# Fitting a nanobody to 5-formyltetrahydrofolate cyclo-ligase

A helix-borne tryptophan is the landmark of this site on 5-formyltetrahydrofolate cyclo-ligase from Sutterellaceae. The site also takes in several aromatic loop residues, a hydrophobic strand surface and a positively charged helix near the N-terminus.

Target sequence: MDKKLLRKELLAVRQEIAATRPEAAKELARNIVGWLEANPQFSSVGLYYPIQSEPDLMEALGAWQSEKPGRMLALPVVMKGKMGYYQWTPGVEMVESGFHIMVPKEKIPVVPQVLLAPCIGFSDIGCRLGYGAGWFDRTLPTIKPAPVTVAVSYEACNATGRLEAEPHDILLQWIATERDVRPAAKL

Starting nanobody: QVKLQQSGGGLVQPGGSLRLSCAASESLDVPYYMGWYRQAPGNQRELVATISSDGSTKYADSVKGRFTISRDNAKNTVYLQMNNLEPGDTAVYYCNLQKLLDFPYYEEYWGQGTQVTVSS

Modelled complex:
């Protein structure tokens, strides 16, 4: 399978959804918050600053964080070639980190229990089609204890049967779309 | 790895027009931003205009309404149409590409620069 061609195709699908169905990102965010409410053992969540057509989760997760003490959110920041997660709270001062990504000015480290990973595409077994450079392969092994991983995408970007896991790929444990949040299939 | 080849620029009278172009050496299958920064002598490099892979544009306030950024995806090329040029637009204009590797990792590339001079 040519991953470059698949990535271009699914990027176009994601872009069309963002342009024509803006409520889809809100539905996705609501599903993620509902899942977090059903799993109260999770109190620290690594999310992402959305770029371009990525689903924007920040408002909804910000509200989730603000509703109970002890809830924490974090954004990924690359410092000295290494990625870490640093606390984000709605309204804190933000600075640009490059690629139009905004990050907290004050760098307070957080160890997330849940990682929300934006995906151009995914498969039912949790294979992630990302932007090509293996973000999880580089960073995920460094996070201790190991977080629960969630693929974040739109259902139309499901590429099961077209996206194959390679031996070095890390499969994500959950799939979150505007339809539901579900565990990745085994097998 | 990506090379940016700039063209255009030159000397123009106030009120005139120029068109800059910047071609990337390879097709891009990931999110990116391409655009233009400029640097006048003694000043810091400043944003002029950017266009994203999804078509969104951003302009510095000083050029809004006068400059237009556009792209040709088949040629991996962006263009800056510069109208109603003023002496304050005199600078070296640098093409910039920010190409996503995997979030939040990205690579940044710069073109060689081209001089724009608005006389008077």

All structures and binding outcomes here are computed predictions, not measurements. Numbering runs sequentially along each chain, without an antibody scheme, and residues belong to the binder unless I assign them to the target. Each variant is built on and compared with the current lead, the best design so far.

## CDR3 and the neighbouring loops

As long as p.Ser53Thr/p.Asp102Gln is included, the binder is predicted to underperform the starting design. Originally, Ser53 in CDR2 hydrogen-bonds to target Gln52, while Asp102 in CDR3 forms a salt bridge with target Arg128 and a hydrogen bond to the backbone of target Trp135. Glutamine removes that charge, but the variant cannot be placed reliably, so the cause stays open.

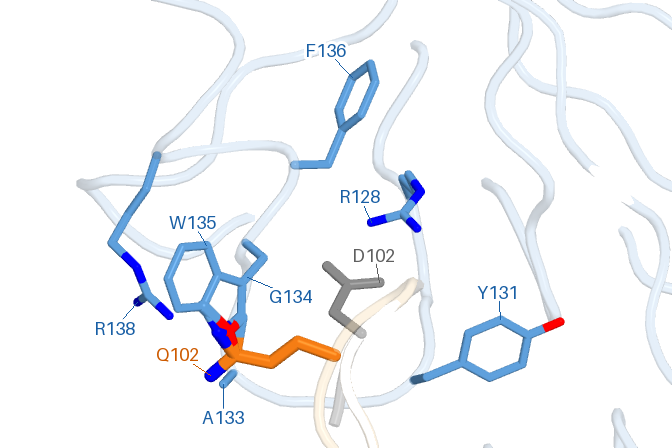
Position 102 with p.Asp102Gln near target Arg128 and Trp135, showing the old side chain in gray, the new one in orange and target residues in blue. Throughout, dashed lines are the polar contacts of just the one model drawn; the text counts only contacts that most of the models share.

With p.Leu100Phe/p.Tyr106Lys, the modelled interaction is essentially undisturbed. In CDR3, Leu100 lies against target Phe99 and Tyr131, whereas phenylalanine reaches target Ile51 and Ile101. Lys106 gives up tyrosine's contact with target Phe99 but hydrogen-bonds to the backbone of target Ser97. The gains and losses may simply cancel, and the starting design remains the current lead.

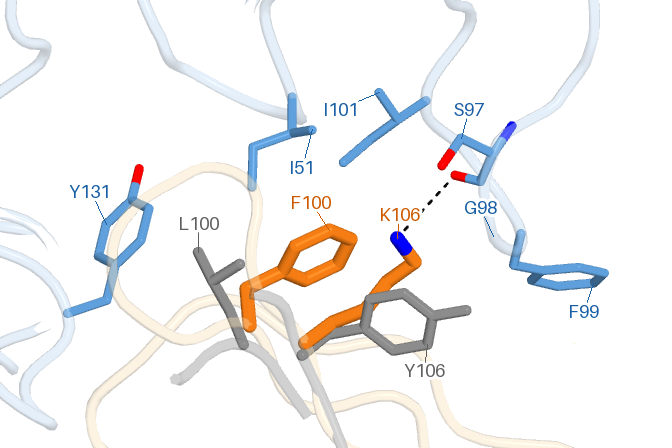
The replacements p.Leu100Phe/p.Tyr106Lys among target Ile51, Ser97, Phe99, Ile101 and Tyr131.

If I had to sum up the prediction for p.Tyr32Asp/p.Gln98Pro in a word, it'd be worse. Tyr32 in CDR1 uses its backbone to hydrogen-bond to target Gln52, and Gln98 rests against target Phe99. Proline could distort the base of CDR3, but no trustworthy bound structure emerges to support that idea. Neither replacement is kept.

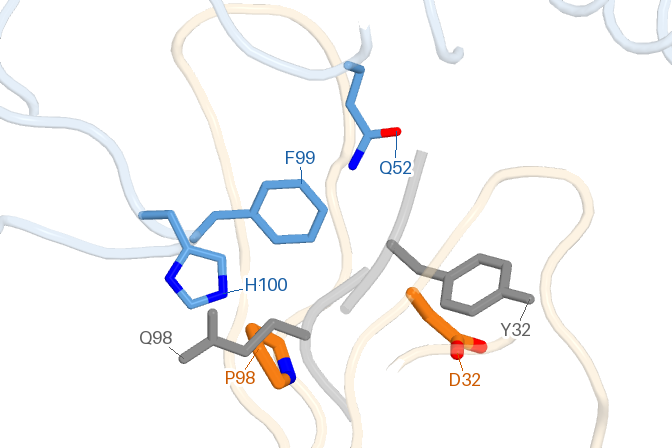
The replacements p.Tyr32Asp/p.Gln98Pro beside target Gln52, Phe99 and His100.

Status of p.Leu101Val/p.Phe103His: predicted affinity improves over the current lead. Phe103 only packs, against target Tyr48, Pro76 and Pro118. Histidine still meets target Tyr48, touches target Ile101, and hydrogen-bonds to the target's Glu54 side chain and Tyr49 backbone, which suggests that a polar ring suits this pocket. Val101 keeps leucine's backbone bond with target Ala133, loses the one with target Gly132 and adds contact with target Trp135. Elsewhere, Asp29 gains a salt bridge to target Lys4. Both replacements carry forward, with the credit undivided.

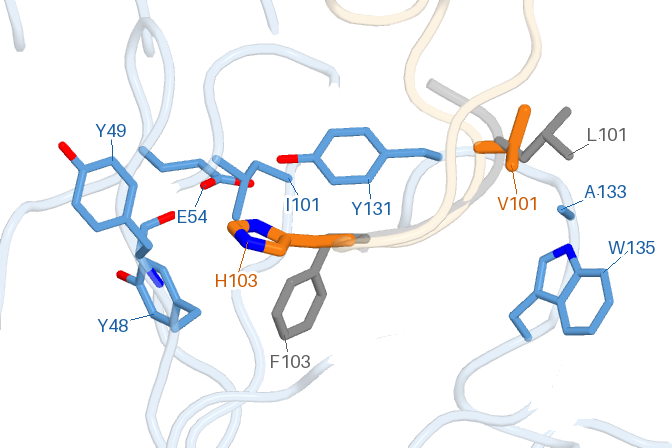
The replacements p.Leu101Val/p.Phe103His with target Tyr48, Tyr49, Glu54, Ala133 and Trp135.

## Around the target's N-terminal helix and Trp135

As long as it carries p.Pro31Leu/p.Asp102Leu, the binder is expected to trail the current lead. Leu31 in CDR1 keeps proline's contacts with target Leu11, Phe99 and Tyr131 and even adds others. Leu102, however, merely leans on target Trp135, without aspartate's polar bonds, and neighbouring Val101 loses its backbone bond with target Ala133. The extra packing apparently cannot make up for the losses.

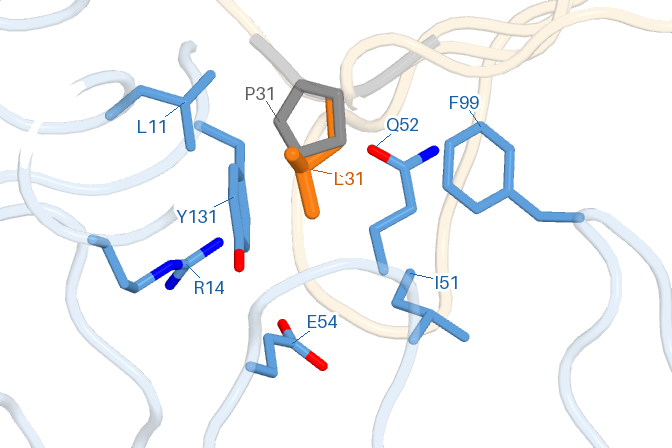
The replacement p.Pro31Leu amid target Leu11, Ile51, Gln52, Phe99 and Tyr131.

Due to p.Asp29Lys/p.Val30Leu, the computed interaction is undermined. In CDR1, Asp29 forms salt bridges with target Lys4 and Arg7, and Val30 sits against target Tyr131. Neither new side chain holds a lasting contact. Repulsion between lysine and the basic helix is a plausible reason, although Leu30 may contribute.

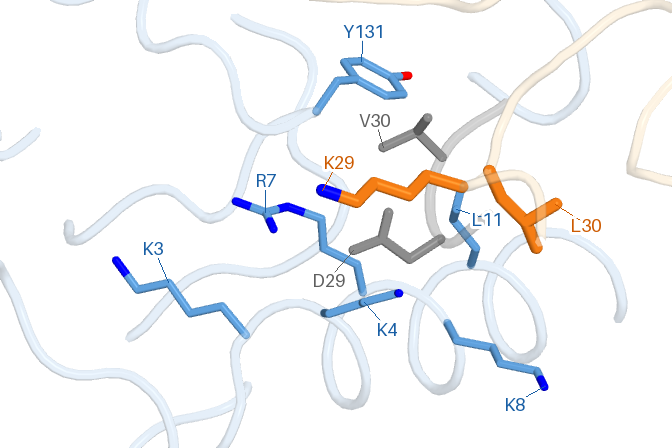
The replacements p.Asp29Lys/p.Val30Leu near target Lys4, Arg7, Lys8 and Tyr131.

My short verdict on p.Ser52Tyr/p.Asp102Gln is that predicted binding is far worse. Position 52 in CDR2 only grazes target Gln52 with either side chain. Gln102 still lies against target Trp135 and Phe136, but loses the hydrogen bonds to their backbones and the salt bridge to target Arg128. Val101 also lets go of target Ala133, and His103 loses its bond to target Glu54, suggesting a disturbance that spreads along CDR3.

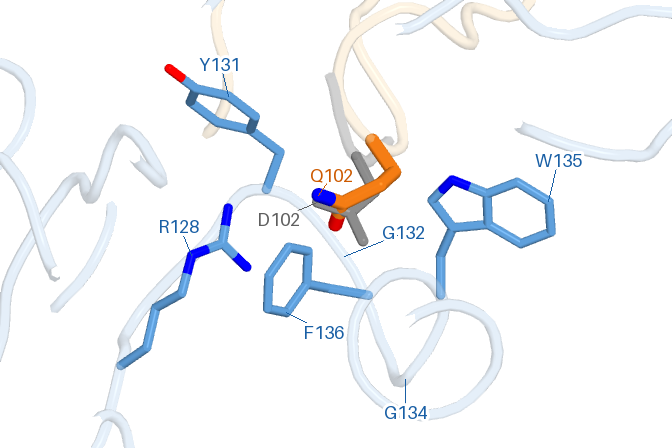
The replacement p.Asp102Gln beside target Arg128, Trp135 and Phe136.

Status of p.Asp102Gly/p.Tyr105Val: computed affinity rises above that of the current lead. Glycine surrenders aspartate's polar bonds and only brushes the target, so the salt bridge to target Arg128 is evidently dispensable here. Val105 keeps contact with target Trp135 but drops tyrosine's contacts with target Val78 and Met83. Meanwhile, His103 gains packing against target Tyr131, Pro104 against target Ile101, and Pro31 against target Ile51. My inference is that a slimmer, more flexible loop settles better, while preserving the bond to target Ala133 that the modelled Leu102 and Gln102 complexes lose. Both replacements join the current lead.

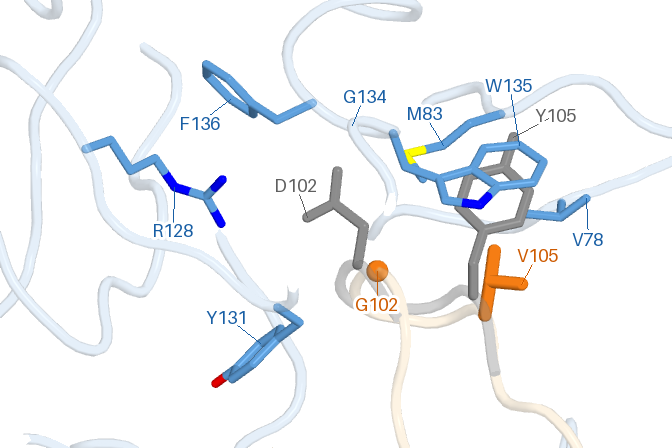
The replacements p.Asp102Gly/p.Tyr105Val with target Val78, Met83, Arg128 and Trp135.

As long as p.Pro31Ile/p.Val105Tyr is present, the binder is predicted to fall far behind the current lead. Restoring tyrosine recovers packing against target Val78 and Met83, while Ile31 trades target Ile51 for target Gln52. Nearby, Asp29 loses its salt bridge to target Lys4, and Val30 leaves target Tyr131. Proline may be holding CDR1 in shape, but its removal cannot be separated from the return of tyrosine.

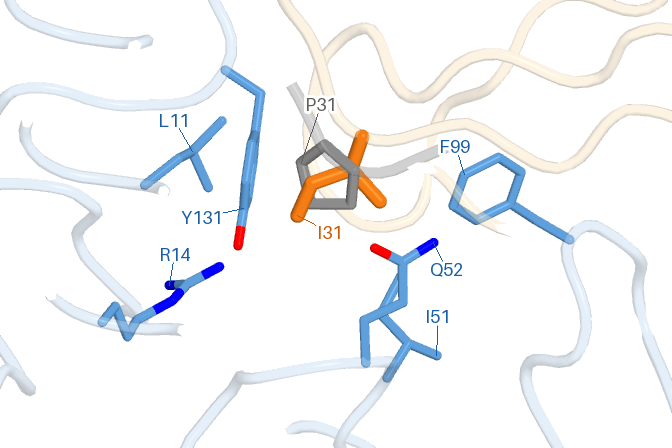
The replacement p.Pro31Ile among target Leu11, Ile51, Gln52, Phe99 and Tyr131.

Due to p.Asp29Glu/p.Val30Arg, the modelled interaction weakens. The longer glutamate keeps the salt bridge to target Arg7 but not the one to target Lys4, so reach may matter as well as charge. Arg30 adds a hydrogen bond to the backbone of target Tyr131, yet brings a positive charge close to target Arg7, probably at a cost.

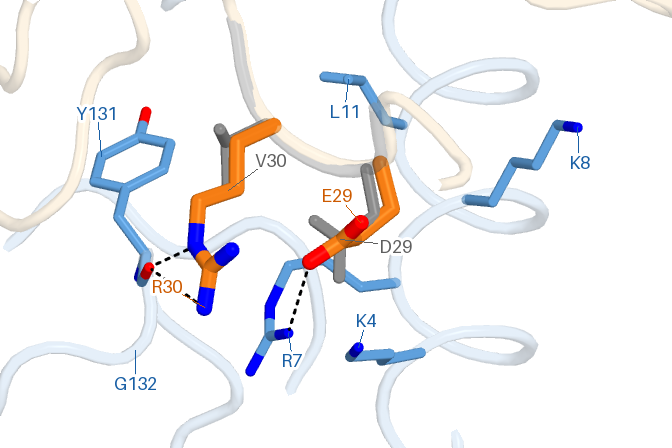
The replacements p.Asp29Glu/p.Val30Arg near target Lys4, Arg7, Lys8 and Tyr131.

## The target's aromatic loops and their surroundings

If I had to sum up p.Asp29Tyr/p.Tyr33Arg, I'd call it a large predicted loss. Tyr29 touches target Lys4 and Lys8 but cannot form salt bridges. Further along CDR1, Tyr33 spans target Gln52, Phe99 and His100, whereas arginine holds only the last of these, albeit with a hydrogen bond. Ser27 also loses its bond to target Lys8. Lost charge pairing and lost ring packing could each be responsible.

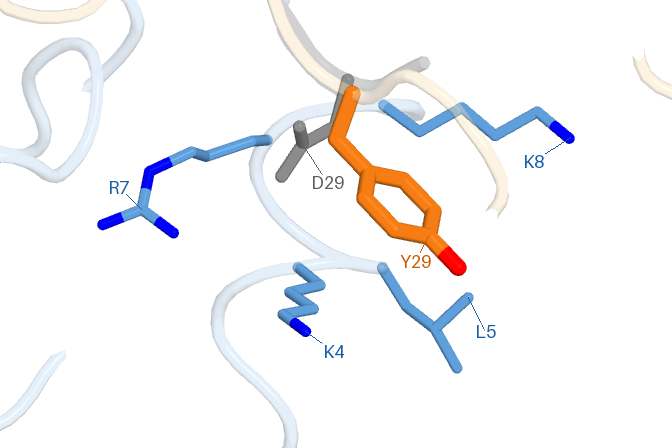
The replacement p.Asp29Tyr beside target Lys4, Leu5, Arg7 and Lys8.

Status of p.His103Lys/p.Tyr106Ile: predicted affinity is greatly diminished versus the current lead. Lys103 keeps the hydrogen bond to the backbone of target Tyr49 and forms a salt bridge with target Glu54, but loses contact with target Ile101. Ile106 retains target Phe99 and loses target Gly98. These contacts do not readily explain so large a drop, though stripping water from a lysine is generally expensive.

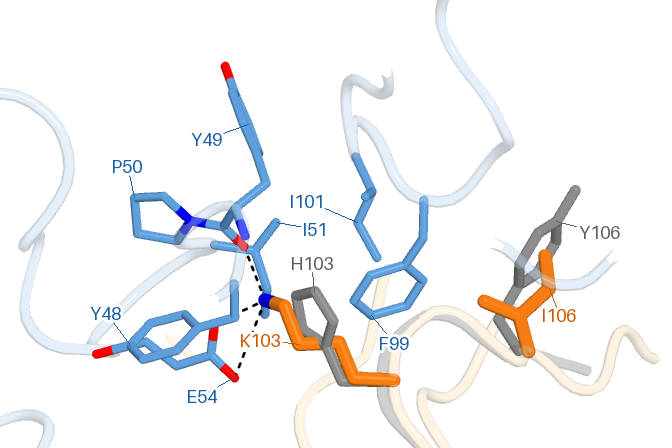
The replacements p.His103Lys/p.Tyr106Ile with target Tyr48, Tyr49, Glu54, Phe99 and Ile101.

As long as p.Pro31Phe/p.Tyr106Met is included, the binder is expected to underperform the current lead by a wide margin. Pro31 nestles among target Leu11, Ile51, Phe99 and Tyr131, and Tyr106 covers target Gly98 and Phe99. The variant's placement is too uncertain to read new contacts from, so a reshaped CDR1 or a missed ring at 106 is only a guess.

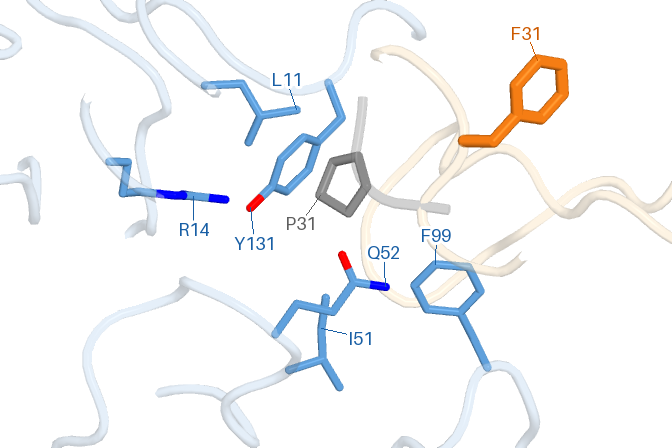
The replacement p.Pro31Phe, with the variant laid onto the earlier design's pose, near target Leu11, Ile51, Phe99 and Tyr131.

Due to p.Glu26Arg/p.Tyr33Gly, the computed interaction is severely undermined. Glu26 in CDR1 has no stable target partner, but arginine there puts a like charge near target Lys4, and Asp29 loses its salt bridge to that lysine. Gly33 scarcely reaches target Phe99 and abandons target Gln52 and His100. Repulsion and the missing ring probably both count.

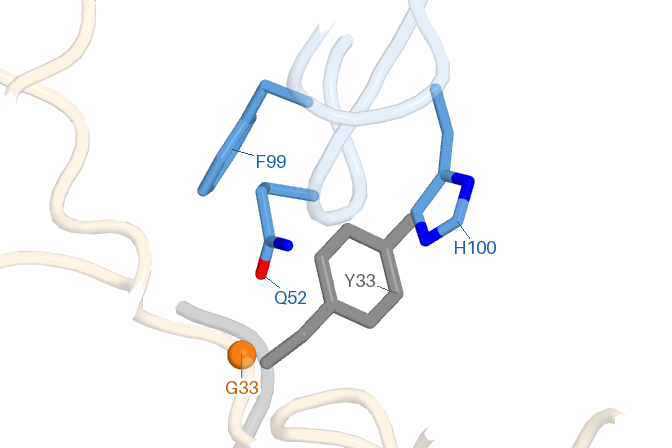
The replacement p.Tyr33Gly opposite target Gln52, Phe99 and His100.

Summing up p.Ser52Glu/p.Gln98Glu in a word, the prediction is better. The glutamates keep their predecessors' partners, Glu52 against target Gln52 and Glu98 against target Phe99. Ser53 gains a hydrogen bond to target Gln15, while Pro31 and Leu100 lose touch with target Ile51. The contacts alone do not explain the gain. Added negative charge may complement the site's basic residues at a distance, but no new salt bridge appears. Both replacements carry forward.

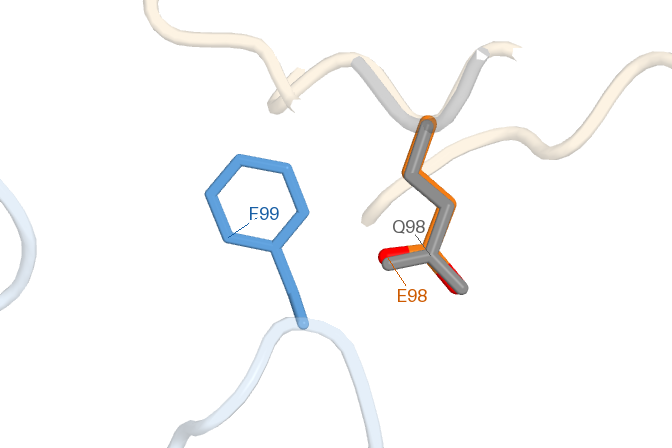
The replacement p.Gln98Glu beside target Phe99.

Status of p.Tyr33Val/p.Tyr106His: modelled affinity falls below that of the current lead. His106 preserves tyrosine's contacts with target Gly98 and Phe99. Val33 still reaches target Phe99 but not target Gln52 or His100, and Ser27 and Asp29 lose their bonds to target Lys4. I suspect the smaller side chain at 33, although this pair does not isolate it. Neither is kept.

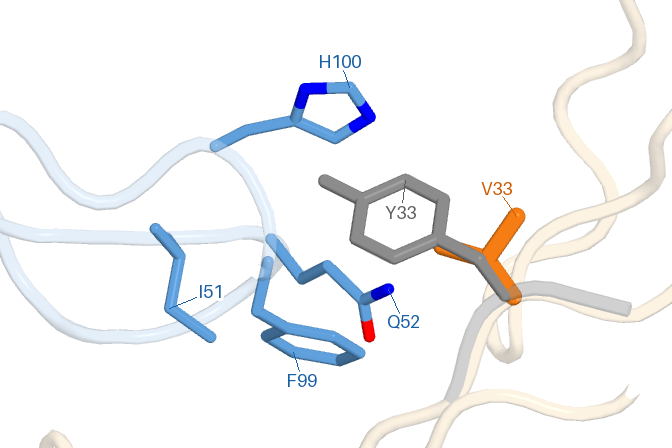
The replacement p.Tyr33Val near target Ile51, Gln52, Phe99 and His100.

## The interface as a whole

The best design carries p.Ser52Glu/p.Gln98Glu/p.Leu101Val/p.Asp102Gly/p.Phe103His/p.Tyr105Val. It is predicted to bind far better than the starting nanobody, and its interface is modelled with confidence.

Final sequence: QVKLQQSGGGLVQPGGSLRLSCAASESLDVPYYMGWYRQAPGNQRELVATIESDGSTKYADSVKGRFTISRDNAKNTVYLQMNNLEPGDTAVYYCNLEKLVGHPVYEEYWGQGTQVTVSS

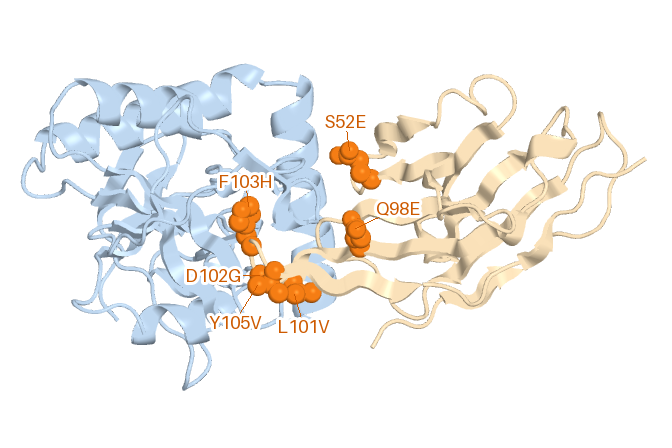
The whole final complex, with the target in pale blue, the binder in pale orange and side chains that differ from the start as orange spheres.

So what does this target want? Every replacement comes paired with another, so preferences at single positions are inferences. In CDR1, the predictions favor a short acid at 29 facing target Lys4 and Arg7, with Ser27 bonding to target Lys8. They favor compact Val30 and Pro31 against target Tyr131, and a broad aromatic ring at 33 across target Gln52, Phe99 and His100. In CDR2, a small polar residue at 53 links target Gln15 and Gln52, and glutamate at 52 is favored together with glutamate at 98.

In CDR3, the predictions favor a hydrophobic residue at 100, valine at 101 with its backbone bonded to target Ala133, and a hydrogen-bonding ring at 103 near target Tyr49 and Glu54. Glycine at 102 goes with a compact valine at 105 against target Trp135, while Pro104 covers the hydrophobic strands and Tyr106 lies over target Gly98 and Phe99.

The predictions argue against positive charge near the target's basic helix, larger hydrophobic residues in place of Pro31, loss of the ring at 33, glutamine or leucine at 102, and lysine at 103. Above all, they favor keeping the CDR1 salt bridges and the CDR3 backbone pairing intact over adding bulk for extra contact.